Side-chain edits in a minibinder against NAD(+) diphosphatase

A tryptophan followed by a proline, a phenylalanine and another proline forms a ring-rich loop on the NAD(+) diphosphatase of Dermatophilus congolensis, the target here. The site also includes a second tryptophan and several arginines, and a 90-residue minibinder faces it with two helices. All structures and outcomes below are computed, and none has been checked by experiment.

Target sequence: LVNWHERSGFCCRCGAPTRVVSAGWVRVCLVEGVEFFPRTDPAVIVAVTDVRERLLLARNVGWEVGRRSLLAGFVDAGEGASDAVVREVAEEVGVQVRDVVFVADQPWPFPGSLMLGFEAKAVGVGLCLDAAEIVQAQWYSREELRVAVGSGEVQLPGRLSIARRLIERWYGGPLVGVGEVSV

Starting binder sequence: MKYYKGKLDKANKYILDFVDEYLDMISELTDEEDLKELARDLMAQVLFLFKEYKGLEIESELYKDEDGRYYVEVEWEYNGNEIEFIYYFN

Predicted starting complex, target first:
């Protein structure tokens, strides 16, 4: 956020000064009144697998009990995106990863944020959760996830999200949830 | 049609503006299943994007009214204010 504020001191449309609002989250052009969001702050999301090819899924603070997704976090100032993956996984669930590989990006539907999608391999499987961010985490085999999604015990992110695409890339095909077969 | 209830301080106004923009973007989708899924994903997106807003609690769900019209009800609490936002899809 700091580098964005330094670069966004003047409106890119008219050249007038901008000001910081919303605890540093927004800048507003003093002439045009146009709000600027920090769209250049990338975030990473990562499909972490263990030696048994199980996928790590987590439920973040505030999410519905059945909701599970991949770990995600913002890239720190001066940090490479691959380094952010390693840091976020270690901080949130206590897992070391290697072989971090970029897979895809998704700017939509997240206005003001670019999501960079990765895969990584866990060195070990022990979980130590940061309870401020993660309330549950679990390794799933493909069969375990298929059953949990099919029964409604687990709800994955929507089909158009990068999280869903990374999960299904690991799975090797679509995962069909209870509400997704209402045709 | 869209409307909200509750007191907006600046922080809650930025949440509302994001929610409104998000729902505008998904309203361009015509597939009911995609619309339902993305309307439910909104909660997670708000919590991720606004993670520095400690204590933010939010719920979001797609409903269908008596006339068969779909709408999303988004409710959140932050900074002592409770906000309800209703957004109807055409």
């Amino acid at each position: 956020l700091v580098n964005w504020h330094e670069r966004s001191g003047f409106c890119c449309r008219c050249g007038a000064p901008t000001r910081v609002v919303s605890a540093g989250w927004v800048r507003v052009c003093l002439v045009e009144g146009v709000e600027f969001f920090p769209r250049t702050d990338p975030a990473v999301i990562v499909a972490v697998t263990d030696v048994r090819e199980r996928l790590l899924l987590a439920r973040n603070v505030g999410w519905e009990v059945g909701r599970r997704s991949l770990l995600a976090g913002f890239v720190d100032a001066g940090e490479g995106a691959s380094d952010a993956v390693v840091r976020e996984v270690a901080e949130e669930v206590g897992v070391q990863v290697r072989d971090v590989v970029f897979v895809a990006d998704q700017p939509w539907p997240f206005p003001g944020s670019l999501m960079l999608g990765f895969e990584a391999k866990a060195v070990g499987v022990g979980l130590c959760l940061d309870a401020a961010e993660i309330v549950q985490a679990q390794w799933y085999s493909r069969e375990e996830l298929r059953v949990a999604v099919g029964s409604g015990e687990v709800q994955l992110p929507g089909r158009l999200s990068i999280a869903r695409r990374l999960i299904e890339r690991w799975y090797g095909g679509p995962l069909v949830g209870v509400g997704e077969v209402s045709v | 049609m869209k409307y909200y209830k509750g007191k907006l301080d600046k922080a809650n106004k930025y949440i509302l503006d994001f929610v409104d923009e998000y729902l505008d973007m998904i309203s361009e989708l015509t597939d009911e299943e995609d619309l339902k899924e993305l309307a439910r994903d909104l909660m997670a997106q708000v919590l991720f994007l606004f993670k520095e807003y400690k204590g933010l609690e939010i719920e979001s769900e797609l409903y269908k009214d008596e006339d068969g019209r779909y709408y999303v009800e988004v409710e959140w609490e932050y900074n002592g204010n409770e906000i309800e936002f209703i957004y109807y899809f055409n």

Each design is made from the working design, the best so far, and compared with it. The starting binder holds that role first.

The first design carries L49A, in the binder's second helix, where leucine rests against the target's Phe74. Predicted binding is weaker, and the edit is dropped. The model cannot place this variant with confidence, so its contacts are unknown, but a methyl group may be too short to reach the target from here.

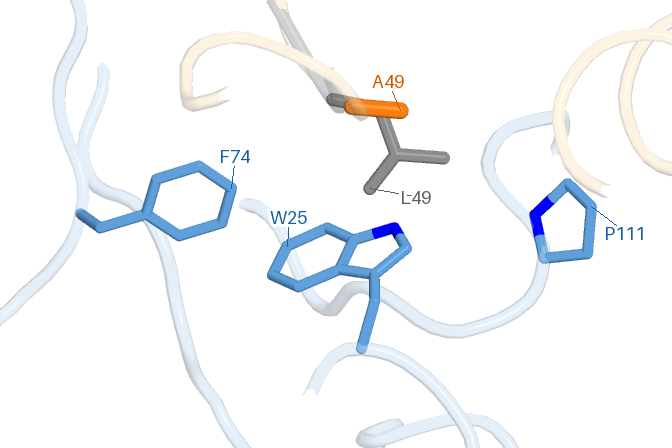
L49A, laid onto the earlier pose, with the old side chain in gray, the new one in orange, and target residues Trp25, Phe74 and Pro111 in blue. Here and below, any dashes link polar atoms that lie close in one sampled model; the description keeps to bonds found in a majority of the models.

The next design pairs E21R with E37V. Binder Glu21, in the first helix, touches the target's Pro111. Binder Glu37, in the second, lies against target Gly158 and Arg159, near the like charge of Glu180, and holds Arg159 by a salt bridge and a hydrogen bond to its backbone. The pair lowers predicted affinity and is set aside. No reliable pose emerges. Losing the polar links to Arg159 is a plausible cost, although the two edits cannot be separated.

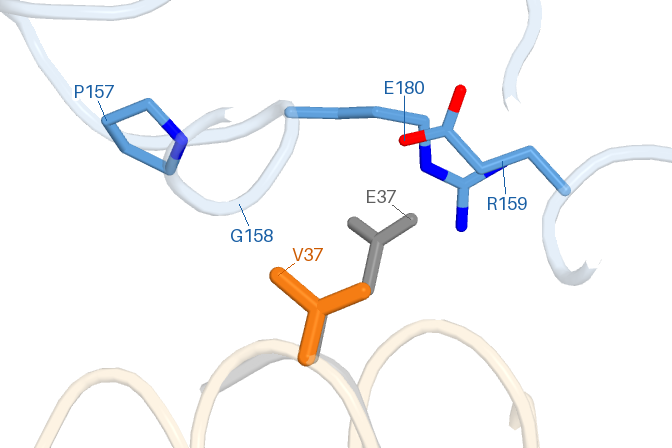
E37V, laid onto the earlier pose, with target Pro157, Gly158, Arg159 and Glu180.

D41E lengthens an acidic side chain in the second helix by one methylene group. Binder Asp41 forms a salt bridge with the target's Arg67, touches Pro157 and hydrogen bonds to the backbone of Gly158. By the model, this design is less likely to bind, so aspartate stays. The variant's placement is uncertain. Since the charge is unchanged, the result suggests that the exact reach of the carboxylate matters.

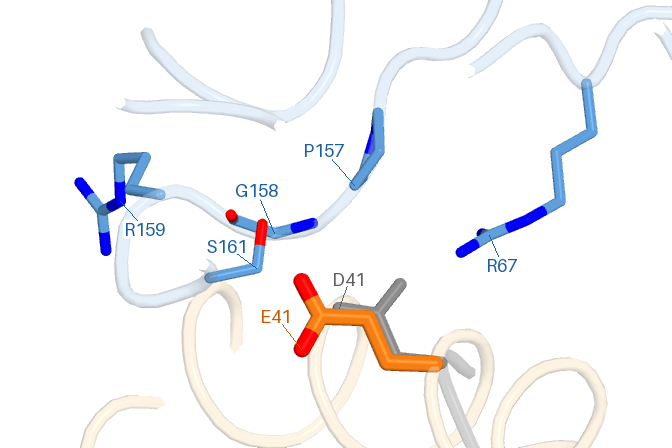
D41E, laid onto the earlier pose, with target Arg67, Pro157, Gly158 and Ser161.

L49Q replaces the binder leucine that touches target Phe74 with a polar amide. Predicted binding is much stronger, and this becomes the working design. Gln49 lies against the target's Gly112. Along the first helix, binder Lys13 gains a salt bridge with target Glu6, binder Asp17 comes near that same acid, and binder Glu21 hydrogen bonds to the backbone of target Leu1. Glutamine may suit this spot because it has the reach that alanine lacks and a tip more compatible with exposed backbone than leucine's.

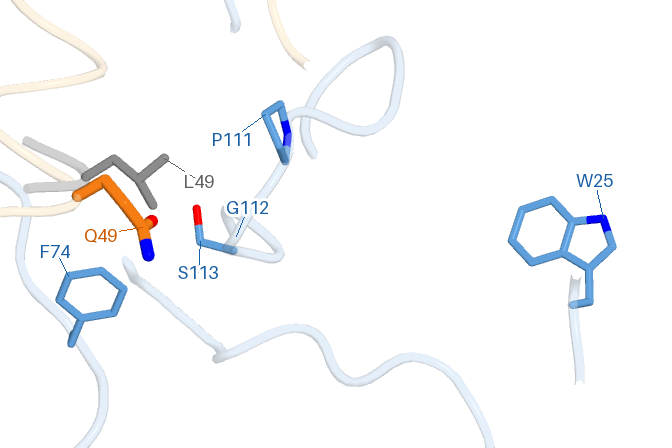
L49Q, with target Trp25, Phe74, Pro111, Gly112 and Ser113.

A44D puts a carboxylate in the second helix, where alanine touches the target's Trp63. Predicted affinity is higher, and the edit joins L49Q in the working design. Asp44 still lies against Trp63, now hydrogen bonds to it, and forms a salt bridge with target Arg67, which probably accounts for the gain. Elsewhere, binder Tyr22 trades target Phe110 for Pro109, and binder Met25 and Ile26 make new contacts with target Trp108. The links from binder Glu21 to target Leu1 and from binder Leu38 to target Leu160 are lost.

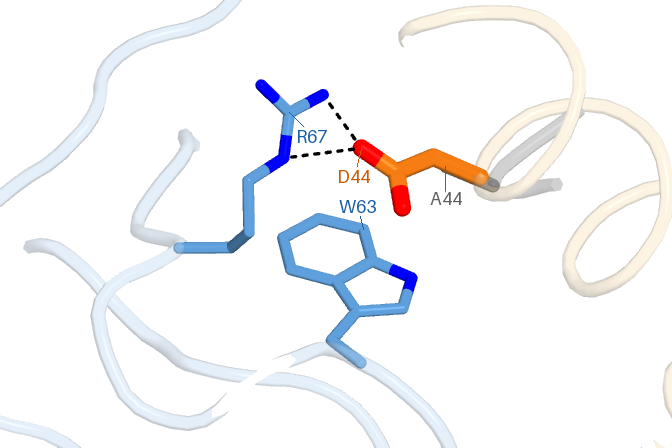
A44D, with target Trp63 and Arg67.

D41G removes the binder side chain that pairs with target Arg67 and bonds to the backbone of Gly158. The design is far less likely to bind, by the model, and is not kept. It has no dependable pose. Glycine can make neither side-chain interaction, and its flexibility may also loosen the helix.

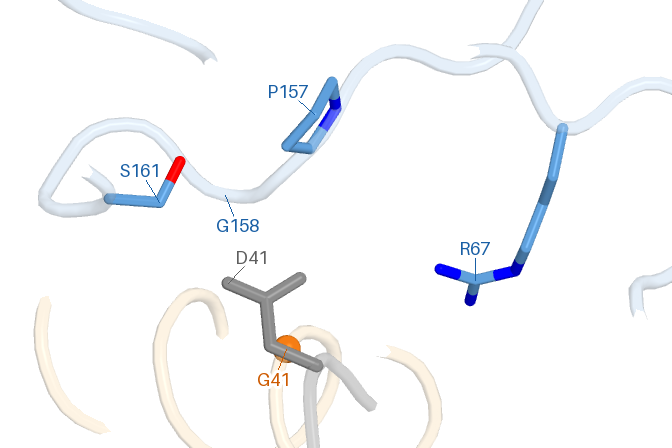
D41G, with target Arg67, Pro157, Gly158 and Ser161.

L38I moves the branch point of a second-helix side chain that rests on the target's Trp108. Predicted affinity falls sharply, and leucine is retained. Ile38 makes no consistent contact with the target, while binder Leu29 loses target Trp108 and binder Tyr22 loses target Pro111. Both isomers are hydrophobic, so shape is the likely cause: branching next to the backbone may leave too little bulk where the indole lies.

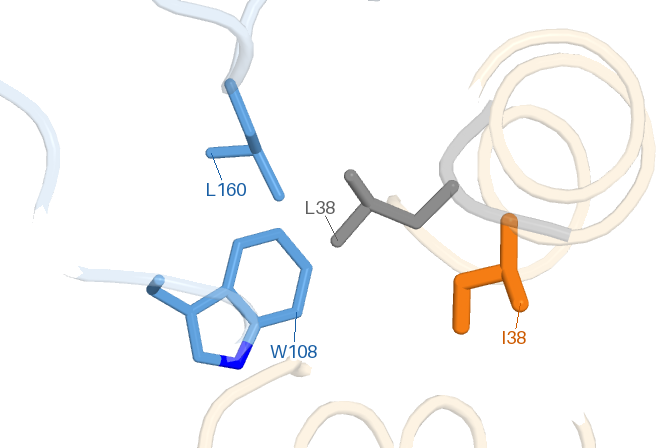
L38I, with target Trp108 and Leu160.

Another design combines E21R and D44S. Binder Glu21 touches target Pro111, and binder Asp44 engages both Trp63 and Arg67 of the target. Predicted binding is much weaker, so neither edit is carried forward. Arg21 touches target Asn3 as well as Pro111, and Ser44 stays against Trp63 but offers Arg67 only a hydrogen bond. Among other changes, binder Lys51 gains a salt bridge with target Glu92, while binder Tyr22 loses target Pro109 and Pro111. The missing charge at position 44 may be responsible, though Arg21 could share the blame.

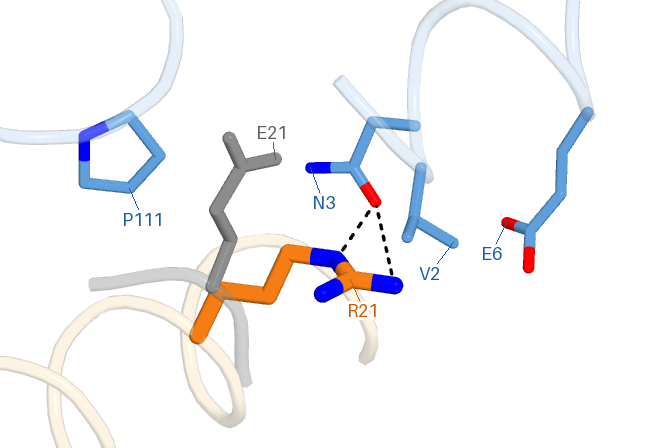
E21R, with target Val2, Asn3, Glu6 and Pro111.

F48Y adds a hydroxyl to a second-helix ring that nestles among the target's Ala43, Ala72, Gly73, Phe74 and Met115. The result is much lower predicted affinity, and phenylalanine stays. The model finds no convincing arrangement for the complex. This largely nonpolar pocket probably has neither room nor a well-placed partner for a hydroxyl.

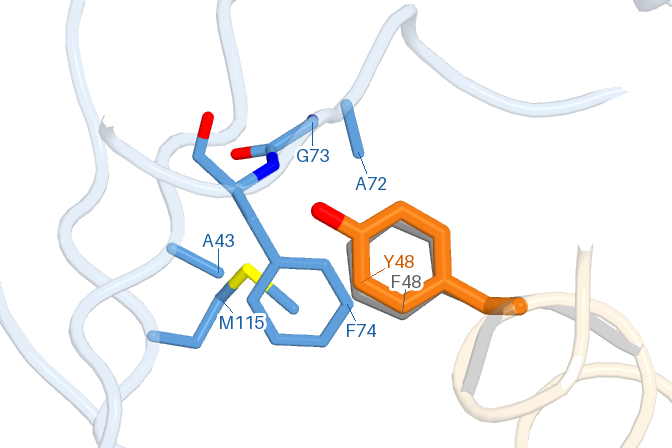
F48Y, laid onto the earlier pose, with target Ala43, Ala72, Gly73, Phe74 and Met115.

L47W enlarges the neighboring binder residue, a leucine that lies against Gly62 in a target loop. The model rates this design far less likely to bind, and it is discarded. Without a trustworthy pose the cause is uncertain, but a rigid indole may be too bulky so close to the target's backbone.

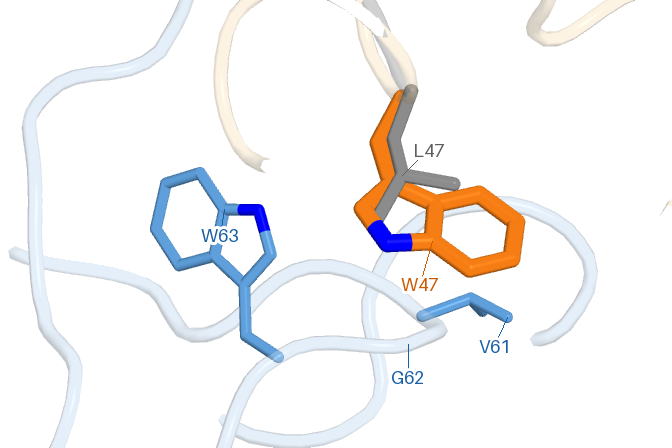
L47W, with target Val61, Gly62 and Trp63.

D17H replaces a first-helix aspartate that sits near the like charge of target Glu6. Predicted binding is weaker, leaving the working design unchanged. His17 has no lasting contact with the target, and the binder shifts: its Tyr22 and Ile26 move from target Pro109 to Phe110, and Ile26 also leaves Trp108. Removing a repulsion might be expected to help, so the local contacts do not explain this result.

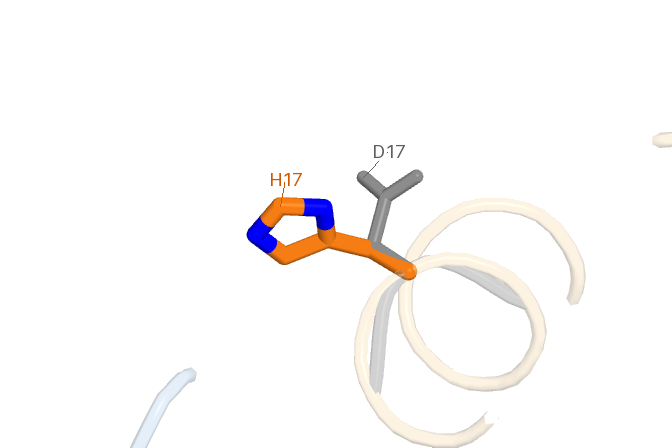
D17H, with the old binder laid onto the new pose and no target residue near enough to draw.

I26Y and E37L are made together. Binder Ile26, in the first helix, touches target Trp108 and Pro109, while binder Glu37 holds the side chain and backbone of target Arg159. Predicted affinity is far lower, and the pair is rejected. The variant cannot be positioned reliably. Like the valine tried earlier, leucine cannot make glutamate's polar bonds, which may be the cost, but neither design changes position 37 alone.

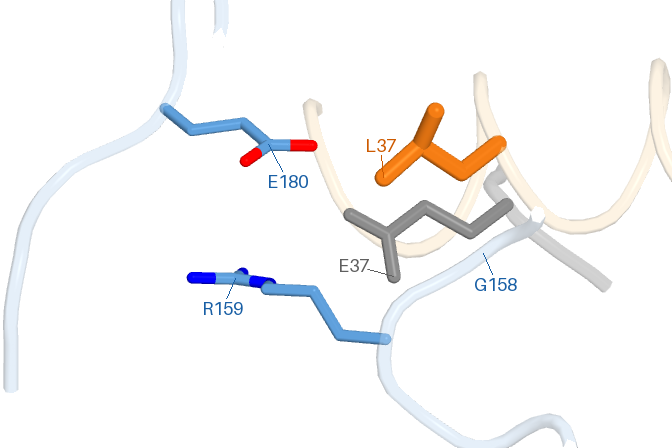
E37L, with target Gly158, Arg159 and Glu180.

D44P places proline where the binder's aspartate hydrogen bonds to target Trp63 and pairs with Arg67. This makes predicted binding much weaker, and Asp44 is kept. Pro44 touches both residues but makes neither polar interaction. The pose shifts, and binder Met25 loses its backbone hydrogen bond to target Trp108. The lost charge probably matters, and proline may also distort the second helix.

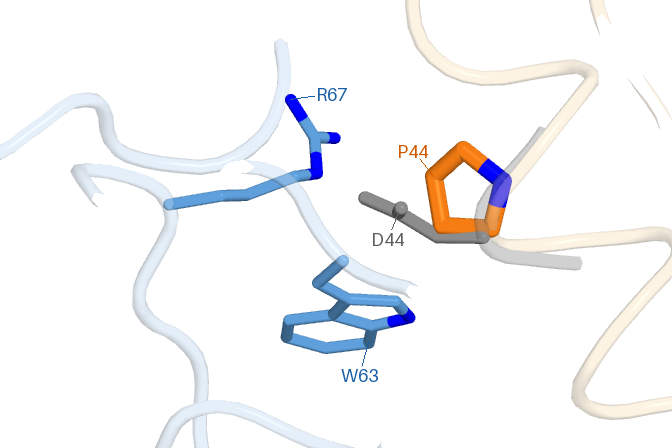
D44P, with target Trp63 and Arg67.

D41Y substitutes an aromatic ring for the binder carboxylate that links target Arg67 and the Gly158 backbone. By the model, binding is far less likely, and the edit is left out. No credible pose is found. Tyrosine cannot form the salt bridge and may crowd a space suited to a short side chain.

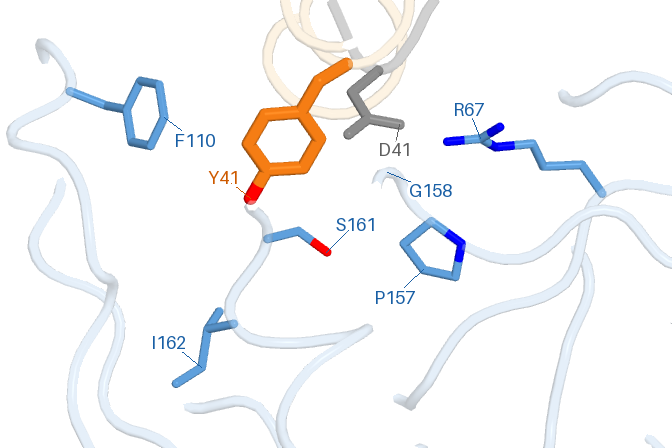
D41Y, with target Arg67, Phe110, Pro157, Gly158, Ser161 and Ile162.

The next design couples I26Y with Q45A. Binder Ile26 rests on target Trp108 and Pro109, and binder Gln45, in the second helix, touches target Phe110. Predicted binding is stronger, and both edits enter the working design. Tyr26 only grazes target Gln106, whereas Ala45 sits against Trp108. The binder settles differently: its Phe18 gains target Trp108 and Pro109, its Glu21 gains Pro109, and both, along with Tyr22, leave Pro111. The smaller residue at 45 may let the helices close around the tryptophan, although neither edit is tested alone and the credit belongs to the pair.

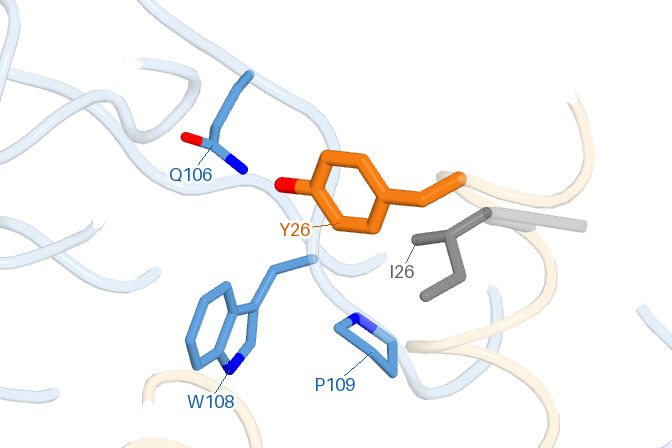
I26Y, with target Gln106, Trp108 and Pro109.

D41N exchanges the binder's aspartate for a neutral amide of similar size. In the working design, Asp41 pairs with target Arg67, touches Pro157 and bonds to the backbone of Gly158. Predicted affinity is much lower, and the edit is not adopted. The model leaves the pose unresolved. Taken with the glutamate, glycine and tyrosine variants, this suggests that the position needs both a negative charge and a short reach.

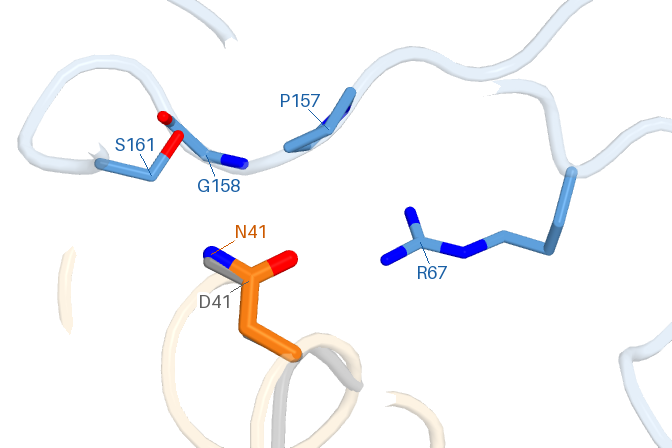
D41N, laid onto the earlier pose, with target Arg67, Pro157, Gly158 and Ser161.

The best design overall carries I26Y, A44D, Q45A and L49Q. Its predicted binding is much stronger than that of the starting binder, and its interface is modelled with confidence.

Final binder sequence: MKYYKGKLDKANKYILDFVDEYLDMYSELTDEEDLKELARDLMDAVLFQFKEYKGLEIESELYKDEDGRYYVEVEWEYNGNEIEFIYYFN

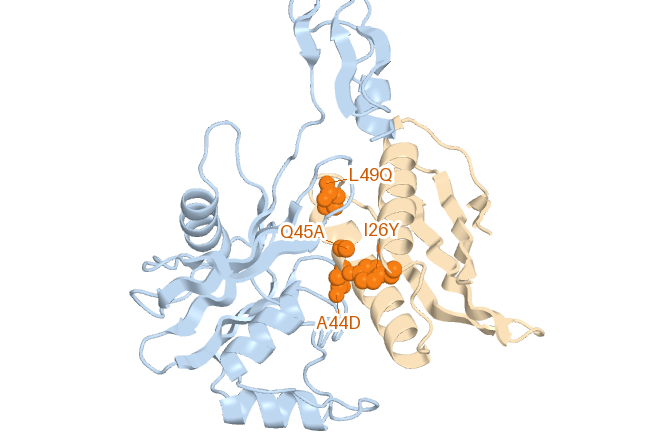
The whole final complex, with the target in pale blue, the binder in pale orange and the side chains that differ from the start as orange spheres.

Against this target, the predictions favor a second helix that presents acids to the arginines. Binder position 41 prefers aspartate to every alternative tried, and an aspartate at 44 joins it on target Arg67 while also contacting Trp63. Binder Asp34 pairs with target Arg159, and binder Glu37 bonds to that arginine's backbone, though the first is never edited and the second changes only alongside other edits.

The predictions also favor closely fitted nonpolar side chains: phenylalanine at binder position 48 against target Ala72, Gly73 and Phe74, leucine at 47 against Gly62 and Trp63, and leucine over isoleucine at 38. Position 49 does best with glutamine, which in the final complex touches target Phe74 and hydrogen bonds to Trp108. Binder Phe18, Tyr22, Met25 and Ala45 cover the target's stretch from Pro107 to Pro109, with Ala45 supported only in combination with Tyr26. By the model, the things to avoid are removing the acids at 17, 41 or 44, lengthening the one at 41, adding bulk at 47 or 48, trimming 49 to alanine, and placing glycine or proline where the second helix meets the target's Arg67.